# Changing a minibinder against a GNAT acetyltransferase

The target is a GNAT family acetyltransferase from Bacillota.

Target sequence: MQIMNATEEDKDELLALYHAMIGGPCEWSETYPDENTIAFDLKNEDLFVMKNDAGEIIATISIDHDDAVESLTCWHEDQAPSGELSRLCVRKDMQGQGIAKQMMNYAGDVLKNRGMKGIHILVREGHVVALSTYAKIGFRTVGECDLFDKHFICMEKKF

Starting binder: MKLSSLSEEQQRELRRAIYRDNKEDFKDFESTGKVDADALREILDTLGIEATPEEFDAFYDGMPEVIREELAQ

Modelled complex:
């Protein structure tokens, strides 16, 4: 299994992977993440995929920079500049194997090489499995927010 | 966030996730039948989950059942 930058050739498969998660604890929809989200992340080289030996995408993660998220006051100064992780998804048949941790570590290393001092992520309130997983790998809850008509837990990790 | 903002189903999921992700903190359960309450409180604090003493006690009291279920797998 190998993690790499996604390309335009991956777009349809990525969209199908996101859509398979609709109705889950992330509360994704047909309008987010969508083709525009994928196109934006690809343009910025901020979209990463894990592929199996058959070339199938089994997981994805994005680096993001949302002005509303970056404006939150809960992020600590000693982790600035910090990069946002977003749109983490592991294919359902591959969950529970530590793949989410591998994806987050990979994207974290990308951000570290870009000069970031830390990483941060928003977690949907009630997604308790994600909260526990992220805390175990070193993220700490630093606040809460209401954005995008949803309530989120704000977590960060210092490099 | 408040522990009371989670449904009973979400609290059960949280107990499972805490055990699965922190097995070393609960390693003495098989020999003693006891859940380490200090460890559980520290984990909830790390997650940013607030609980009254009554809420914590109820959550704590549900841990043995969840751990037994995980061990039976």
């Amino acid at each position: 299994m190998q993690i790499m930058n996604a390309t335009e050739e991956d777009k349809d498969e990525l969209l199908a992977l996101y859509h398979a998660m609709i109705g889950g604890p992330c509360e994704w929809s047909e309008t987010y993440p969508d083709e525009n989200t994928i196109a934006f992340d690809l343009k910025n080289e901020d979209l990463f995929v894990m592929k199996n030996d058959a070339g199938e995408i089994i997981a994805t993660i994005s680096i993001d920079h949302d002005d509303a998220v970056e404006s939150l006051t809960c992020w600590h100064e000693d982790q600035a500049p910090s990069g946002e992780l977003s749109r983490l998804c592991v294919r359902k048949d591959m969950q529970g194997q530590g793949i989410a941790k591998q994806m987050m570590n990979y994207a974290g290393d990308v951000l570290k090489n870009r000069g970031m001092k830390g990483i941060h992520i928003l977690v949907r309130e009630g997604h308790v499995v994600a909260l526990s997983t992220y805390a175990k790998i070193g993220f700490r809850t630093v606040g809460e927010c209401d954005l995008f008509d949803k309530h989120f837990i704000c977590m960060e990790k210092k490099f | 966030m408040k522990l009371s903002s989670l449904s009973e189903e979400q609290q059960r999921e949280l107990r499972r996730a805490i055990y699965r992700d922190n097995k070393e903190d609960f390693k003495d359960f098989e020999s003693t039948g006891k859940v380490d309450a200090d460890a559980l409180r520290e984990i909830l604090d790390t997650l940013g989950i607030e609980a009254t003493p009554e809420e914590f006690d109820a959550f704590y009291d549900g841990m043995p059942e969840v751990i037994r279920e995980e061990l039976a797998q």

All structures and outcomes here are computed, with no laboratory measurement behind them.

## A17H and L47H

The binder's Ala17, in its first helix, touches target Val129 and Ser132, while Leu47, in its second, touches Leu131 and Thr141. What happens when both become histidine?

The modelled interaction gets much weaker, and the variant cannot be placed reliably. Polar rings may suit these largely hydrophobic contacts poorly, though either change could be responsible.

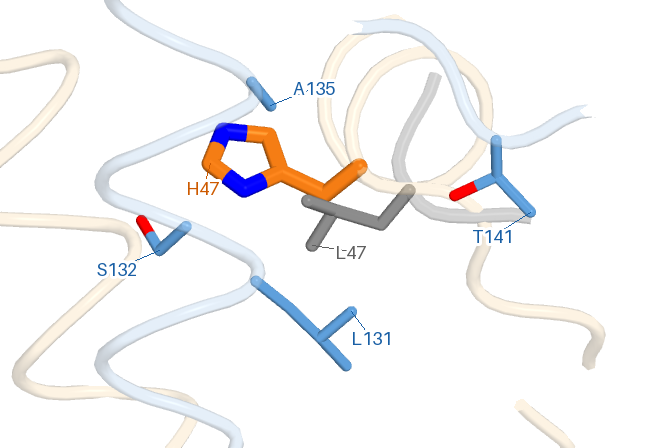
L47H overlaid on the earlier pose near Leu131 and Thr141, with the old side chain gray, the new orange and target residues blue. The close-ups each come from a single predicted structure, whose polar contacts are dashed; only those that persist from model to model count as bonds in the text.

## M1I

The binder's terminal Met1 rests against target Glu125 and Ile153, and its backbone hydrogen-bonds to Glu144. Can isoleucine do the same job?

Predicted binding is greatly reduced, with no dependable pose. Methionine's flexible, unbranched shape may matter as well as its hydrophobicity.

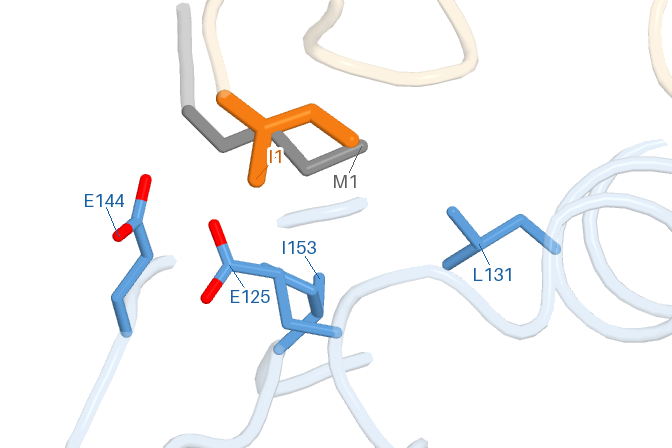
M1I beside target Glu125, Glu144 and Ile153.

## E13A and T46A

Binder Glu13 grazes target Val128, and Thr46 lies against target Arg140. What does trimming both to alanine do?

The variant underperforms in silico, and its placement is uncertain. Lost contact surface at either position could be the cause.

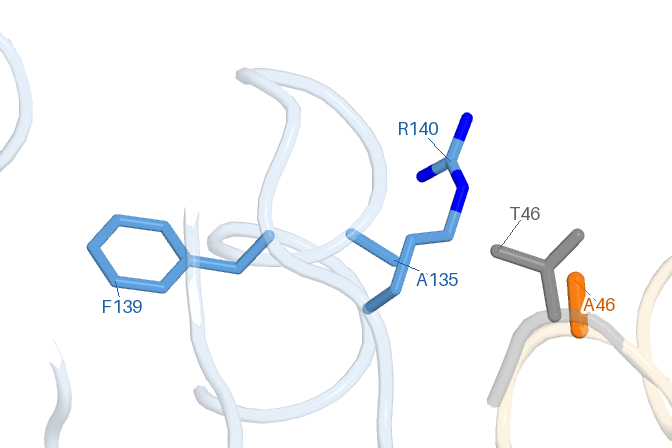
T46A near target Ala135, Phe139 and Arg140.

## S5K, Q10L and D21N

Binder Ser5 skims target Glu125, and Gln10 skims Gly126 and Val128. Asp21, in the first helix, hydrogen-bonds to target Ser132, Thr133 and Lys136. How do lysine, leucine and asparagine compare?

They come out far ahead in the prediction, and this variant becomes the incumbent, the design carried forward. Asn21 keeps the Ser132 bond and rests against Lys136, Leu10 remains peripheral, and Lys5 has no consistent partner here. These contacts neither explain the gain nor single out one change.

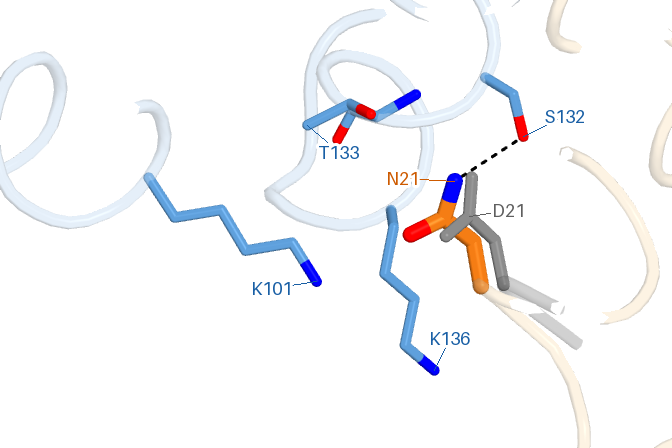
D21N among target Ser132, Thr133 and Lys136.

## A17T and G48K

Binder Ala17 sits against target Val129, with a backbone hydrogen bond to Ser132, and loop residue Gly48 brushes Thr141. What follows from enlarging both?

The pair is predicted to destabilize the complex severely. Thr17 touches Val129 and Ser132 without that bond, and Lys48 meets Thr141. Binder Thr46 loses Arg140 and its backbone bond to Thr141, while Leu47 loses Leu131, suggesting that added bulk displaces the second helix.

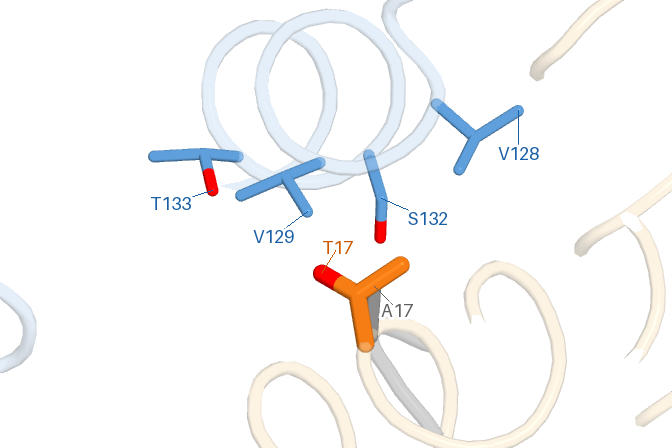
A17T facing target Val129 and Ser132.

## E13L

In the incumbent, first-helix Glu13 lies across target Val128 and Val129. How does leucine fare beside these valines?

It falls far behind in the prediction and yields no trustworthy pose. Despite its hydrophobic neighbours, this position may need a long chain whose polar tip can reach water.

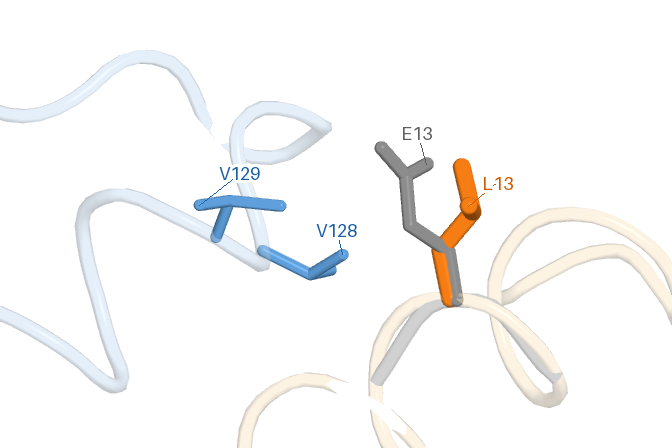
E13L overlaid on the earlier pose beside target Val128 and Val129.

## M1R and L6H

In the binder's opening loop, Met1 contacts target Glu125, Glu144 and Ile153, and Leu6 covers Val128. What do arginine and histidine bring?

The modelled interaction weakens sharply, leaving the pose unsettled. Arginine could in principle pair with a glutamate, but losing hydrophobic cover for Ile153 or Val128 may cost more.

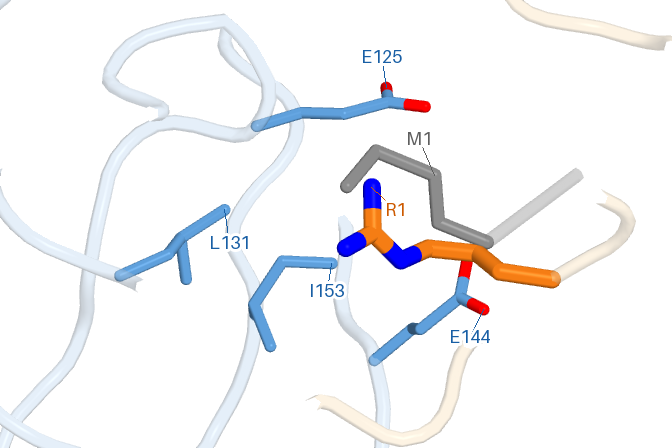
M1R near target Glu125, Glu144 and Ile153.

## L10F and L14M

Along the binder's first helix, Leu10 grazes target Gly126 and Val128, and Leu14 rests on Val128. Are other hydrophobic shapes interchangeable with these?

Predicted binding drops steeply, and no reliable arrangement emerges. The aromatic ring or the longer methionine may crowd the area around Val128.

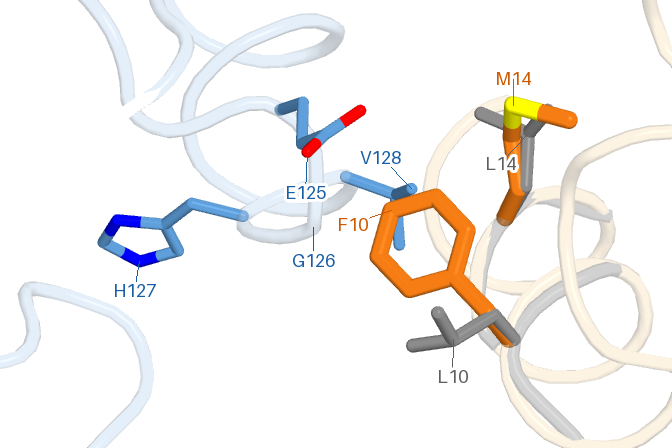
L10F and L14M overlaid on the earlier pose near target Gly126 and Val128.

## M1Q and N21D

Binder Met1 touches target Glu125, Glu144 and Ile153, while Asn21 engages Ser132 and Lys136. What comes of installing glutamine and restoring aspartate?

This variant underperforms the incumbent in silico. Gln1 retains Glu144 and Ile153 but loses Glu125. Asp21 bonds to Ser132 and the Thr133 backbone, yet forms no salt bridge with Lys136. A poorer partner for Ile153 or a poorly compensated charge could account for the decline.

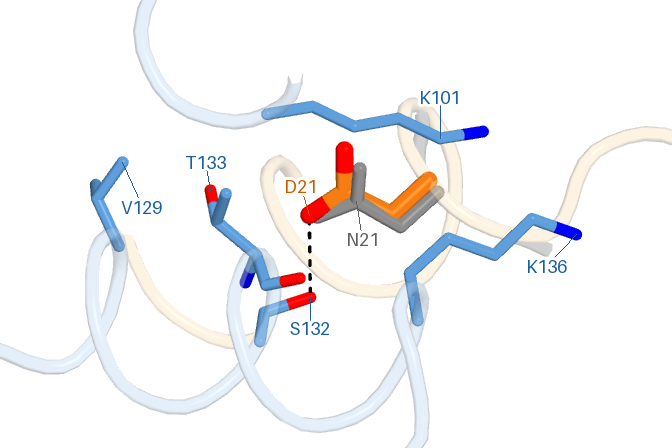
N21D beside target Ser132, Thr133 and Lys136.

## P64H

Pro64, in the binder's third helix, has no lasting contact with the target. Does histidine there make a difference?

Predicted binding is improved, and the variant becomes the incumbent. His64 also stays off the target, and binder Met1 loses touch with Glu125, so contacts offer no explanation. Restoring the backbone NH that proline lacks may steady the helix.

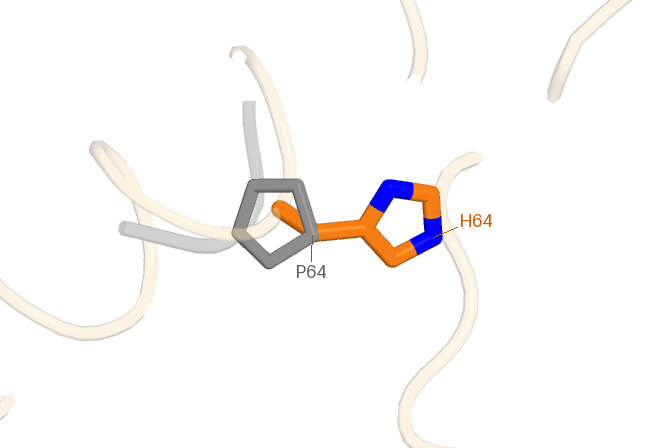
P64H, with no target residue close enough to draw.

## T46I and L47M

In the binder's second helix, Thr46 touches target Arg140 and Leu47 touches Leu131, and both backbones hydrogen-bond to Thr141. How do isoleucine and methionine fit?

The modelled interaction gets stronger, and both changes join the incumbent. The old contacts persist, while Ile46 adds Ala135 and Met47 adds Ser132. Broader nonpolar coverage of the target helix probably helps, though the contributions cannot be separated.

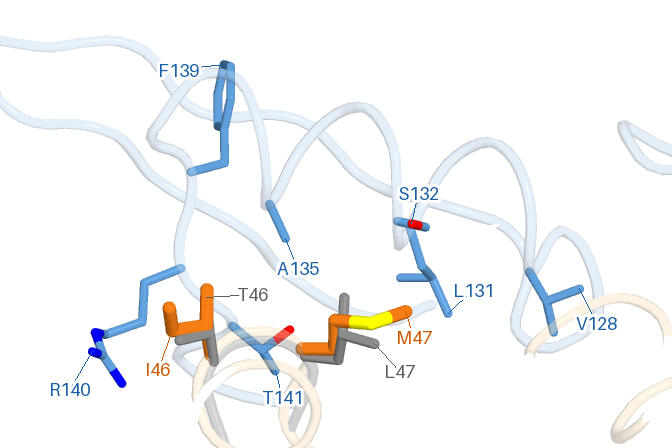
T46I and L47M against target Leu131, Ser132, Ala135, Arg140 and Thr141.

## N21Y and I46Q

In the incumbent, Asn21 hydrogen-bonds to target Ser132 and Thr133 and touches Lys136, while Ile46 lies against Ala135 and Arg140. What is the effect of tyrosine and glutamine?

The complex is predicted to be strongly destabilized. Tyr21 keeps Thr133 and reaches Val129, but neither it nor binder Ala17 bonds to Ser132. Gln46 gives up Arg140 and bonds to the backbones of Ala135 and Phe139. The new bonds apparently cannot repay the losses.

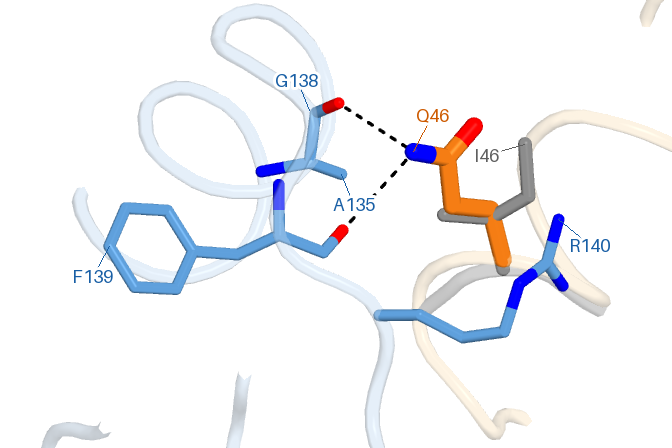
I46Q near target Ala135, Phe139 and Arg140.

## N21H

Binder Asn21 sits among target Ser132, Thr133 and Lys136. How does histidine alone compare?

Predicted binding is essentially unchanged, so asparagine stays. His21 touches the same residues and keeps the Ser132 hydrogen bond, which may matter more than the lost bond to Thr133.

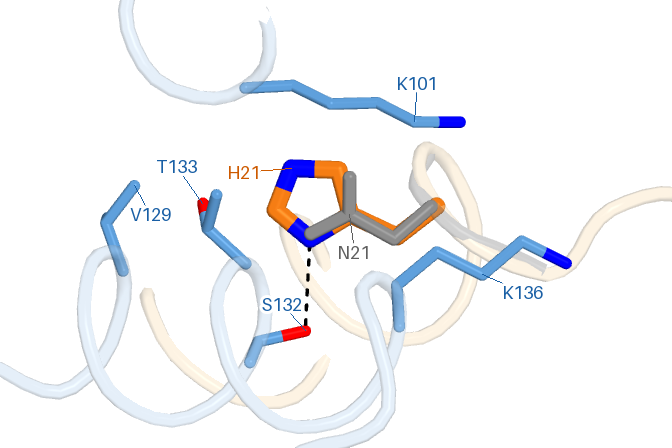
N21H among target Ser132, Thr133 and Lys136.

## K5G, L14M and G48H

The incumbent's Lys5 now forms a salt bridge with target Glu125, Leu14 touches Val128, and Gly48 brushes Thr141. What happens with glycine, methionine and histidine, respectively?

The variant comes out far behind in the prediction. Met14 keeps Val128, His48 meets Thr141 and binder Met1 gains Leu131, but the Glu125 bridge disappears. So do binder Asp45's salt bridge to Arg140 and Ile46's contacts with Arg140 and Thr141. As with G48K, filling position 48 may dislodge the second helix, though neither variant isolates it.

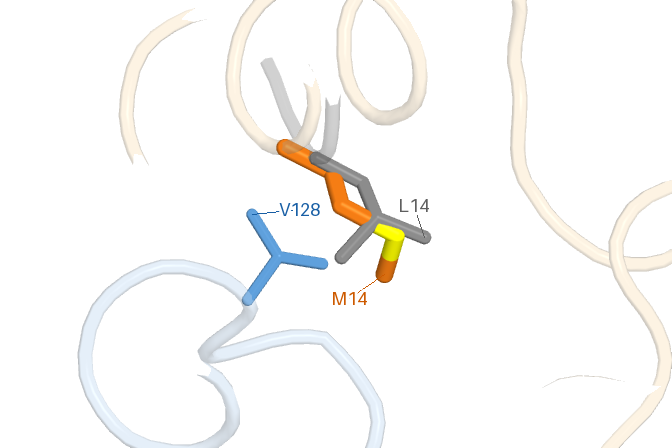
L14M beside target Val128.

## E13K

Binder Glu13 spans target Val128 and Val129. What does reversing its charge do?

The variant performs about equally in silico, and glutamate is retained. Lys13 touches the same valines. Given leucine's result, a long chain with a water-friendly tip seems more important than the sign of the charge.

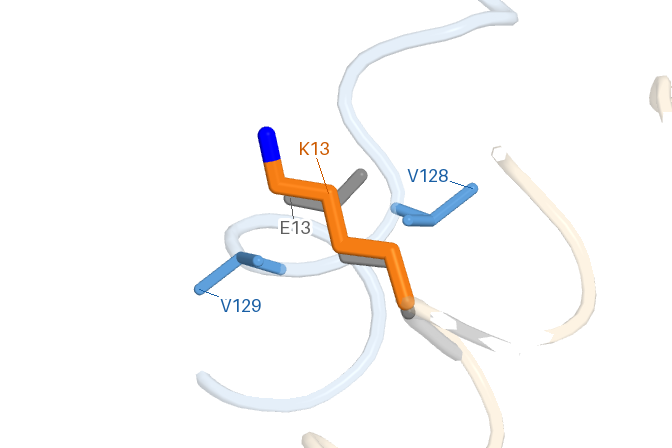
E13K across target Val128 and Val129.

## L14A

Binder Leu14 rests on target Val128. How much does its size matter?

The modelled interaction holds about steady, and the incumbent keeps leucine. Ala14 still reaches Val128, while binder Ile46 and Gly48 gain backbone hydrogen bonds to Thr141. A small shift may offset the lost bulk.

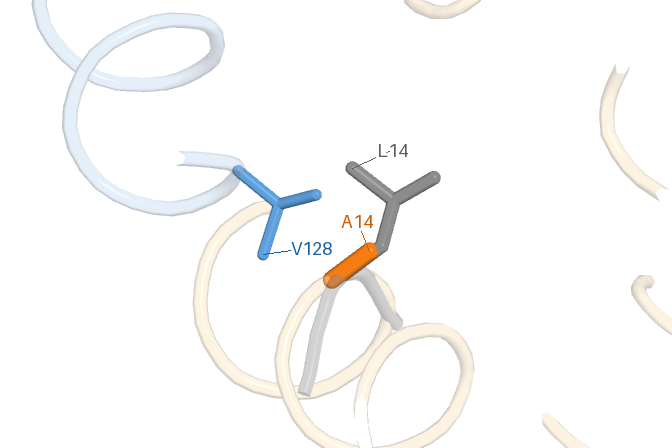
L14A beside target Val128.

## L10Y, N21H and I46W

Binder Leu10 skims target Gly126 and Val128, Asn21 engages Ser132, Thr133 and Lys136, and Ile46 covers Ala135 and Arg140. How do aromatic rings fare at these positions?

Predicted binding is much reduced. Tyr10 stays peripheral, His21 loses Lys136, Trp46 loses Ala135, and binder Asp45's bridge to Arg140 breaks. Since N21H alone is neutral, the larger rings are likelier causes, with tryptophan perhaps disturbing the Arg140 region.

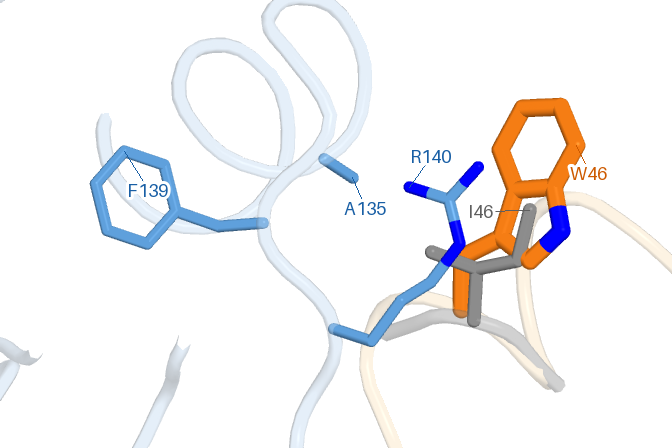
I46W near target Ala135, Phe139 and Arg140.

## K5F, L6H and L14H

Binder Lys5 pairs with target Glu125, while Leu6 and Leu14 flank Val128. What results from phenylalanine and two histidines?

The variant underperforms badly in silico. Phe5 and His6 make no lasting target contact, although His14 keeps Val128, binder Leu10 settles against it, and Met1 gains Leu131. Losing the salt bridge and Leu6's packing probably outweighs those gains.

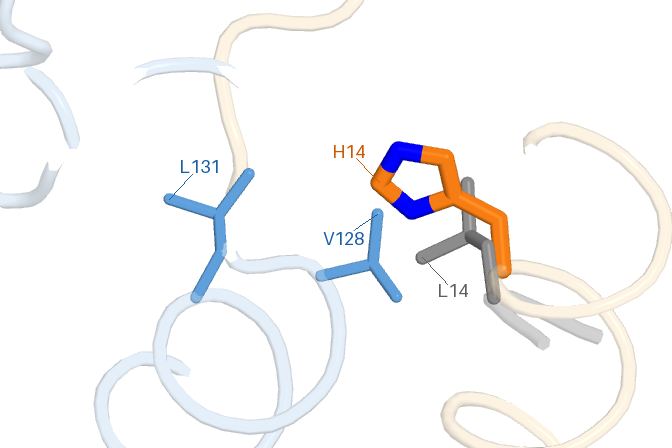
L14H near target Val128 and Leu131.

## The resulting design

The best design carries S5K, Q10L, D21N, T46I, L47M and P64H. It comes out far ahead of the start in the prediction, with a confidently modelled interface.

Final binder: MKLSKLSEELQRELRRAIYRNNKEDFKDFESTGKVDADALREILDIMGIEATPEEFDAFYDGMHEVIREELAQ

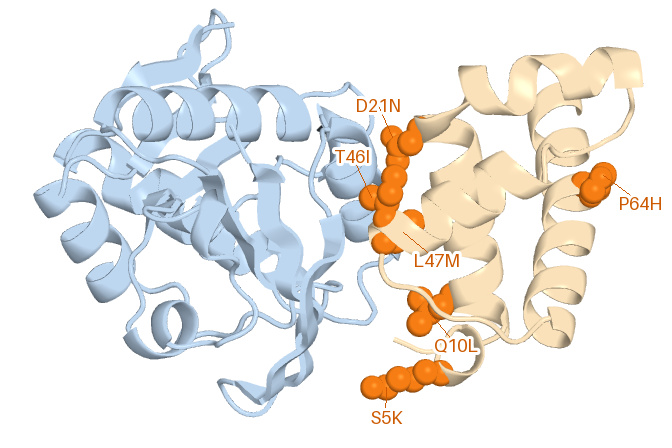
The final complex, with the target pale blue, the binder pale orange and changed side chains as orange spheres.

## What this target wants

The predictions favor nonpolar coverage of the target helix from Val128 to Ala135. Binder Leu6 and Leu14 cover Val128, with alanine also tolerated at 14. Small Ala17 meets Val129, and Met47 and Ile46 cover Leu131 and Ala135. Position 13 appears to want a long side chain with either charge, and position 21 a compact hydrogen-bonding partner for Ser132, such as asparagine or histidine.

Around that core, the favored design places binder Met1 against target Ile153, pairs Lys5 with Glu125 and Asp45 with Arg140, and bonds the backbone of positions 46 and 47 to Thr141. Away from the interface, histidine is preferred to proline at 64.

The predictions argue against isoleucine at binder position 1 and leucine at 13. Less certainly, because these changes come in combinations, they discourage other replacements of Met1, histidine at 6 or 47, larger residues at 17 or 48, and large aromatic rings at 10, 21 or 46.